Nanobody variants against a SAM domain-containing protein

The target was a SAM domain-containing protein from Rhabditomorpha.

Target sequence: MTSAQEVFHTTVSHRPICFWTASDVDDWLRRRRPKLALKYSLYFLRHNVTGRVLVDITDGDLEEIGISSYDERQDLLLEIRKEKLYSDLDELSKLKSQNLRE

Starting nanobody, numbered sequentially along the chain: EVQLVESGGGVVQPGGSLRLSCAASGFTSNFYYMYWYRQAAGIERELIAYIDNNGRAYYVDSVKGRFTISRDNSENTMYLQMNSLRAEDTGLYYCARLDFEGPGTRLNYYSPVHWGQGTLVTVSS

Modelled complex:
């Protein structure tokens, strides 16, 4: 067990996902999936997909905004869930640090 | 009424250059994304590049290194500098603009996309 080694995965922004603007979401998508970002930037932005929307977005929501490819929707959902997981773990780590210092 | 007018298209030989302009009028927001699409005959319109609210440009692989987007906010004009043109670059070039309205909280809200009429680029020997 290599608990002293950390595979560093930083969220795209230093802010929790729920505070991301639609422009922050576009920036995140460009960094994680640049080809999908170029294809769908207009769709995400015109539907005002903020971080608050992103964290709860469903396959049906992605289809509704115009992403007709099932494989692309599933790839996006996986990337979103991964980013949310790392964001939640980062927030939990901050809370544990605050409690230990108190 | 808002309007987008493209200009600068024409006939050019392979390897040549053109500079397209997209002049915007009637828009009131200073926070917007602008996009260049092109449409070849018999094909649906495809995104080729866009410039975000901070002036950062993004390109599809087929034009990266050859095309450069820029934006002049004082004249409400976006430009597309096209170098090393190829026959496959032939088509109608459209600009599009999406005004950024700030954070939304519901998926069913959307901002309208405004389109220009297009300017024709022909690359032929």

Every structure and outcome below came from computation, and none from measurement at the bench.

1. R56S left the modelled interface essentially unchanged, and the starting design was kept. Arg56, in CDR2, had formed a salt bridge with target Asp27 while sitting near the positive charge of target Arg30. Serine made no consistent contact. An attraction and a repulsion went together, and they may have roughly cancelled.

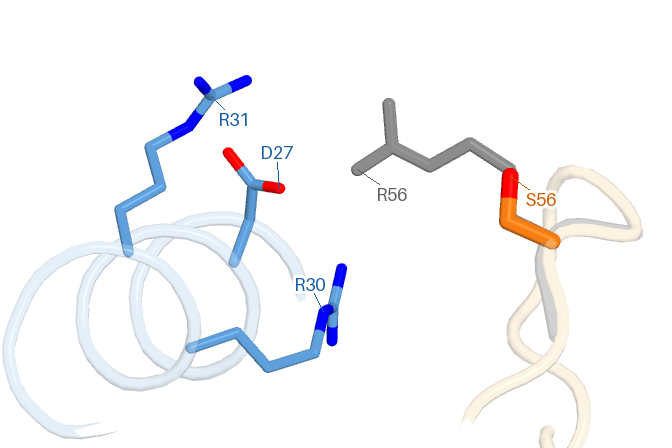
R56S is shown with the old side chain in gray, the new one in orange, and target Asp27, Arg30 and Arg31 in blue. Dashes in these pictures mark polar contacts in a single prediction; the discussion ignores those that don't recur across predictions.

2. With D52Q, the modelled interface deteriorated. Asp52 of CDR2 had paired with target Arg30 in a salt bridge, which the longer, neutral glutamine cannot form. That loss was a plausible cause, although the variant could not be placed reliably on the target, so its new contacts were unknown.

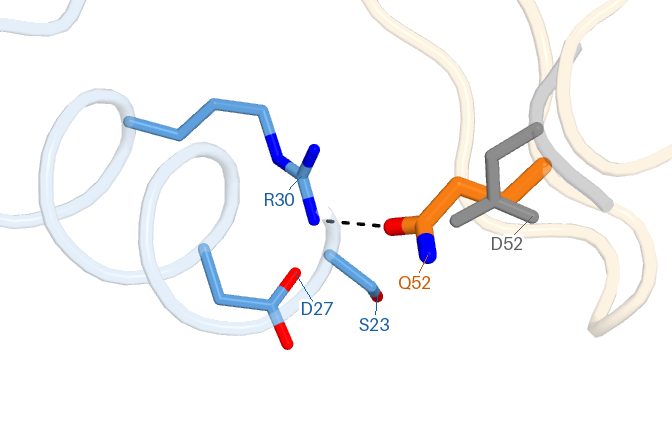
D52Q is shown with target Ser23, Asp27 and Arg30.

3. Y109F made no real difference to the modelled interface and was not carried forward. Both rings at this CDR3 position only grazed target Arg46, His47 and Asn48, so the tyrosine hydroxyl apparently had little to do there.

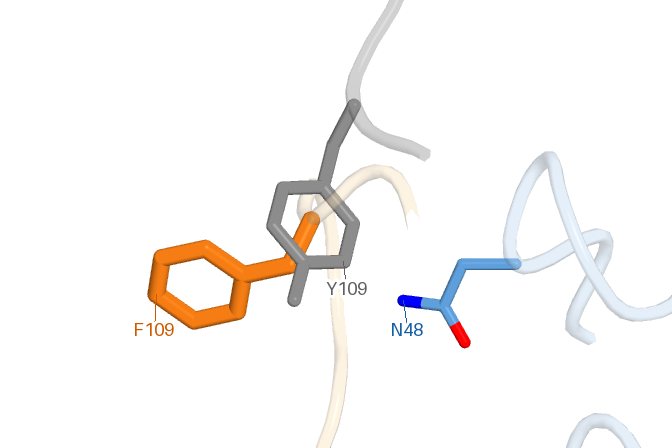
Y109F appears beside target Asn48.

4. Y33V + R56K caused the modelled interface to deteriorate. Tyr33 of CDR1 had hydrogen-bonded to target Ser23 and Asp26 and rested against Asp26 and Leu45. Valine has neither its reach nor its hydroxyl, whereas lysine at binder position 56 kept the positive charge. Since even serine had been tolerated at 56, Y33V was the likelier cause, but the variant's placement was too uncertain to check.

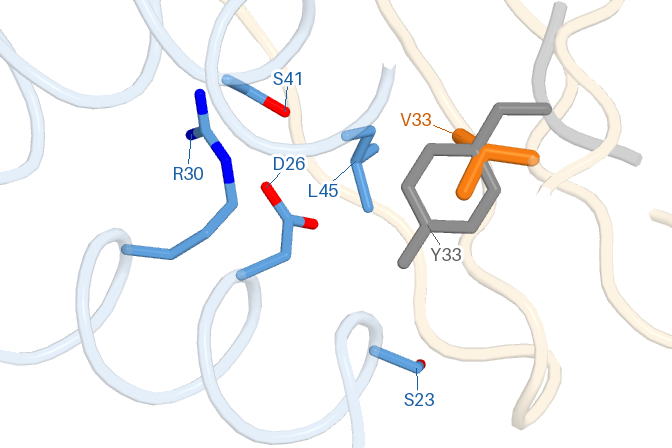
Y33V is drawn among target Ser23, Asp26, Arg30, Ser41 and Leu45.

5. Under Y33I + D52Q, the modelled interface deteriorated, and no dependable arrangement of the complex emerged. The binder gave up both the ring that had lain against target Asp26 and Leu45 and the carboxylate that had met Arg30. D52Q had been harmful alone, so the share due to isoleucine could not be separated.

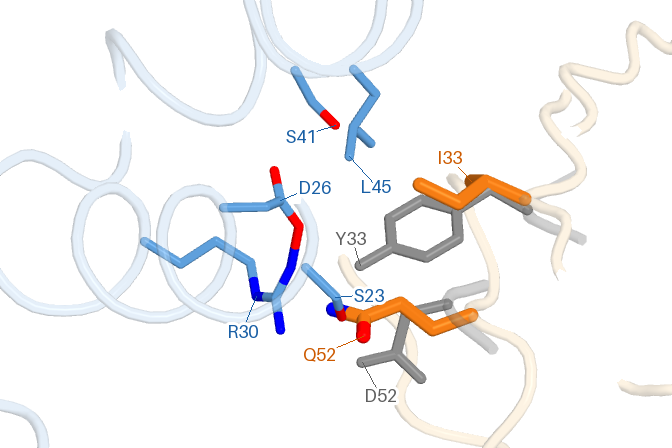
Y33I + D52Q is overlaid on the earlier design's pose, with target Ser23, Asp26, Arg30, Ser41 and Leu45.

6. The next variant carried Y35N + Y110P, and its modelled interface deteriorated. Tyr35 of CDR1 had hydrogen-bonded to target Ser41 and leaned on Leu42, while Tyr110 of CDR3 had lain against target Arg46 and His47. With no trustworthy placement, this variant alone could not assign the loss to either mutation. The start remained the best design so far.

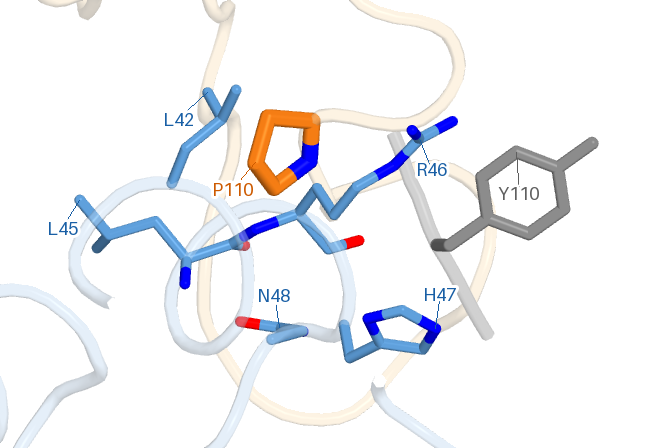
Y110P is shown with the variant superposed on the earlier design's pose, near target Leu42, Leu45, Arg46, His47 and Asn48.

7. Y110P alone improved the modelled interface and gave a new best design so far. Proline sat against target Arg46 and His47, as tyrosine had. Elsewhere, binder Trp115 gained contact with target Leu42, and binder Phe100 lost contact with target Ser23. Proline restricts the backbone, so it may have favored a CDR3 shape that suited this surface. The result also pointed to Y35N as the liability in the preceding pair.

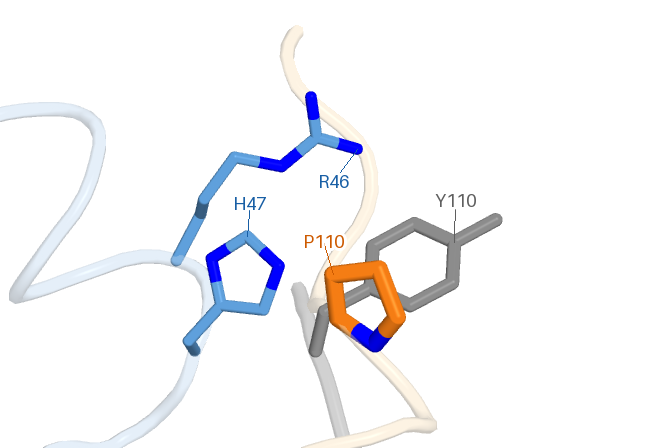
Y110P is shown with target Arg46 and His47.

8. When F100L was added, the modelled interface improved, and this became the best design so far. Leucine kept the contact that phenylalanine made with target Leu45. The gains lay further along CDR3: Glu101 settled against target Asn48, and the backbones of Gly102 and Gly104 hydrogen-bonded to target Asn48 and Thr50, respectively. A smaller hydrophobic side chain may have let the loop lie closer to the target.

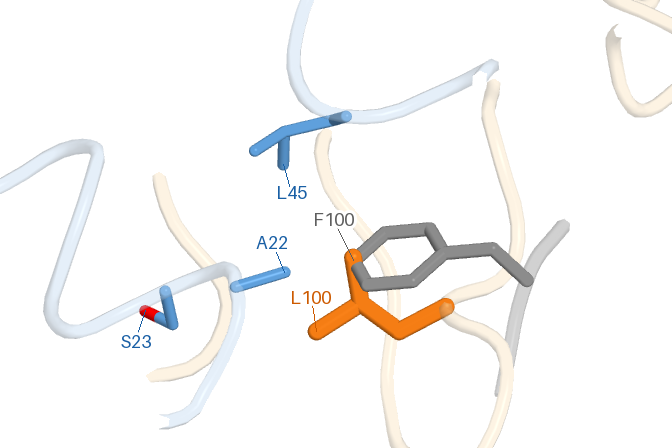
F100L appears with target Ala22, Ser23 and Leu45.

9. After Y58F, the modelled interface held steady, and the mutation was not kept. This CDR2 ring still lay against target Arg30 but no longer hydrogen-bonded to it, and binder Arg56 came near that same positive charge. The hydrogen bond seemed to be worth little.

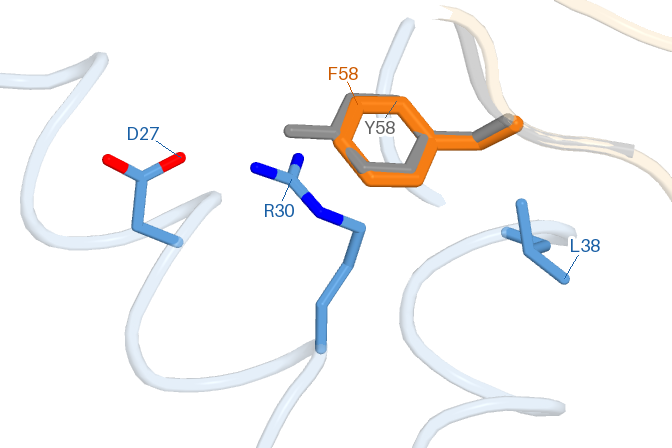
Y58F is drawn with target Asp27, Arg30 and Leu38.

10. D52Q + L98T made the modelled interface deteriorate sharply, leaving the binder's position on the target uncertain. Leu98 of CDR3 had nestled against target Leu42, Leu45 and Arg46, a largely hydrophobic patch that the shorter, more polar threonine would probably cover poorly. In the best design so far, binder Asp52 lay near the like charge of target Asp27 and lacked its earlier salt bridge. Still, D52Q had hurt before, so both mutations may have contributed.

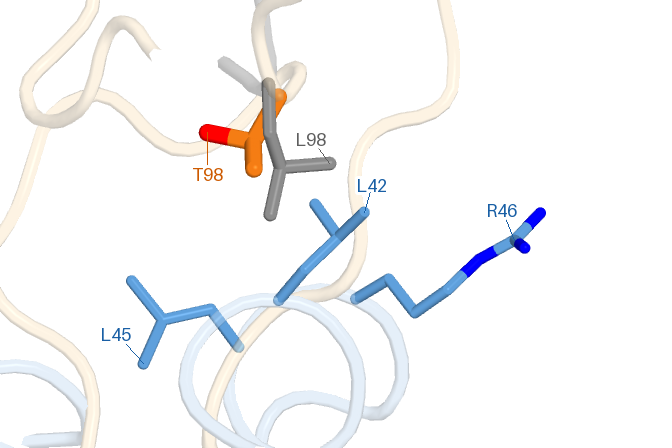
L98T is shown with the variant laid onto the earlier design's pose, beside target Leu42, Leu45 and Arg46.

11. With D52L, the modelled interface deteriorated severely. Leucine removed the like-charge pairing with target Asp27 but scarcely reached target Arg30. Other contacts went too: binder Tyr33 no longer pressed against target Asp26, and binder Tyr35 and Asn53 lost their hydrogen bonds to target Ser41 and Ser23, respectively. A hydrophobic side chain probably suited this charged patch poorly, and aspartate may have helped to seat its neighbors.

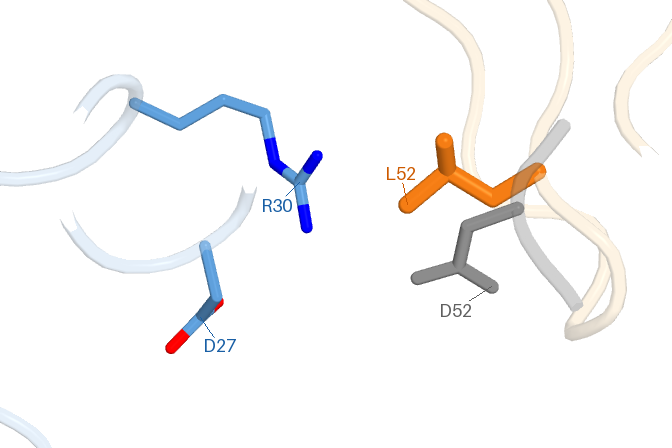
D52L appears beside target Asp27 and Arg30.

12. Y33N brought a large deterioration in the modelled interface. Tyrosine had engaged target Ser23, Asp26 and Leu45, whereas asparagine merely brushed Leu45. The hydrogen bonds from binder Tyr35 to target Ser41 and from binder Asn53 to target Ser23 again disappeared. Polarity alone was evidently not enough at position 33, which suggested that the ring mattered.

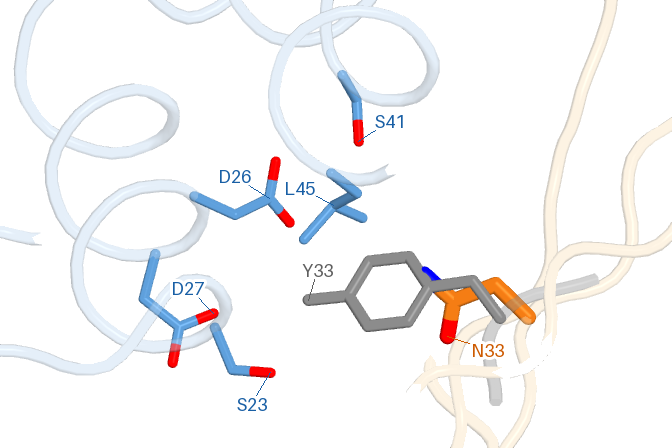
Y33N is drawn among target Ser23, Asp26, Asp27, Ser41 and Leu45.

13. Y58A left the modelled interface about level and was not retained. Alanine gave up the tyrosine's hydrogen bond and packing with target Arg30. In exchange, binder Tyr50 closed onto target Asp26 and Arg30, and binder Asp52 recovered its salt bridge with Arg30, although CDR3 lost contacts with target Asn48, Thr50 and Arg52. The gains and losses appeared to balance.

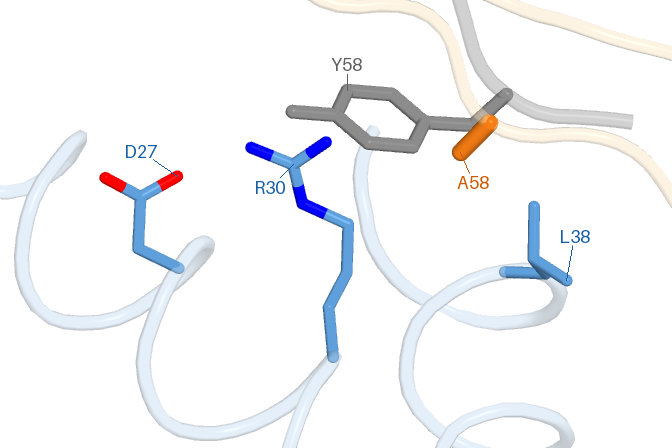
Y58A is shown with target Asp27, Arg30 and Leu38.

14. For Y59M, the modelled interface was much the same, and the best design so far stood. Neither side chain at this CDR2 position did more than skim target Leu38, which fitted the neutral result. Binder Thr105 lost its contact with target Arg52 at no evident cost.

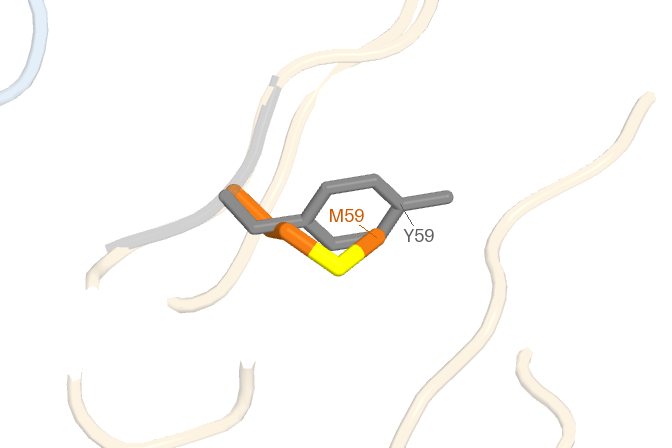
Y59M is shown alone, with no target residue near enough to draw.

15. Y33F + Y58S improved the modelled interface, and both mutations entered the best design so far. Phe33 lost the tyrosine's hydrogen bonds but lay against target Ser23, Asp26 and Leu45, while Ser58 hardly met target Arg30 or Leu38. Binder Tyr50 gained packing against target Asp26 and Arg30, as it had with Y58A, though it lost its hydrogen bond to Arg30. Binder Tyr37 also left target Leu42, and binder Asp52 came near the like charge of target Asp26. Keeping a ring at 33 while making room at 58 may have allowed a closer fit, but neither mutation was tested alone, so the credit belonged to the pair.

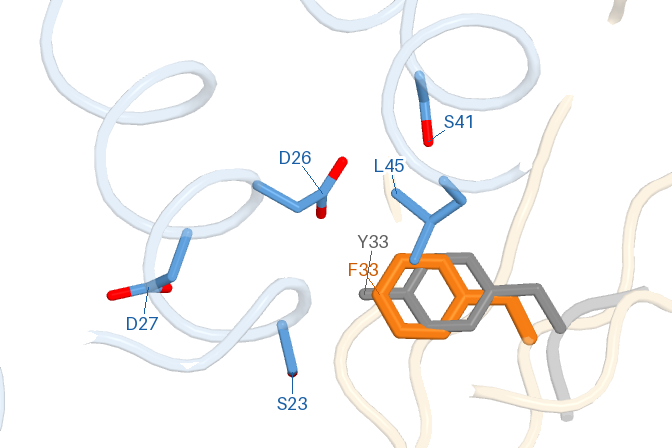
Y33F appears among target Ser23, Asp26, Asp27, Ser41 and Leu45.

16. With Y59K, the modelled interface deteriorated, so tyrosine stayed. Lysine, like tyrosine, made only glancing contact with target Leu38. In CDR3, Ser111 gained packing against target Arg46, but Glu101, Gly104 and Thr105 lost their respective contacts with target Asn48, Thr50 and Arg52. Since methionine had been tolerated, the added charge may have mattered, but the local contacts did not explain the result.

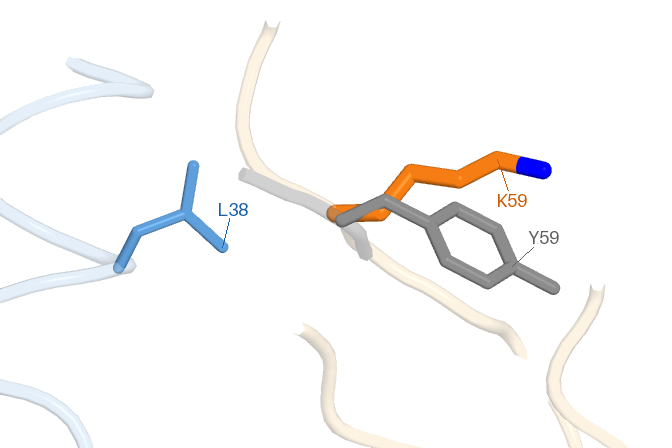
Y59K is drawn beside target Leu38.

The best design overall was variant 15, which carried Y33F + Y58S + F100L + Y110P. Its modelled interface was greatly improved over the start and was predicted with confidence.

Final sequence: EVQLVESGGGVVQPGGSLRLSCAASGFTSNFYFMYWYRQAAGIERELIAYIDNNGRASYVDSVKGRFTISRDNSENTMYLQMNSLRAEDTGLYYCARLDLEGPGTRLNYPSPVHWGQGTLVTVSS

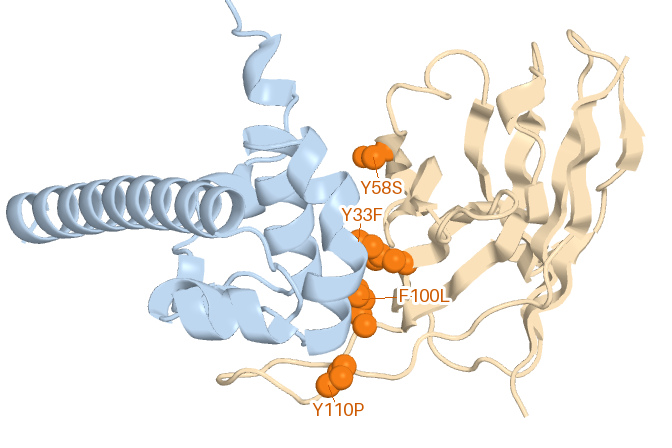
The whole final complex is shown with the target in pale blue, the binder in pale orange, and the side chains changed from the start as orange spheres.

The predictions favored a binder that covered target Leu42 and Leu45 with hydrophobic side chains. At binder position 33 they preferred an aromatic ring, with the hydroxyl dispensable. Asparagine there was very costly, and the paired variants containing valine or isoleucine also fared worse. Binder Tyr35 and Leu98 covered the same patch, and shorter polar replacements looked best avoided, although each was tried only alongside another mutation. At binder position 100, leucine was preferred to phenylalanine.

Facing the charged patch of target Asp26, Asp27 and Arg30, the favored design kept binder Tyr50 and Asp52, and both glutamine and leucine at 52 were disfavored. Binder positions 56 and 58 accepted small side chains, while 59 tolerated methionine but not lysine. Along target Arg46 to Thr50, the predictions favored a CDR3 held by backbone hydrogen bonds, with proline at binder position 110 resting against target Arg46 and His47.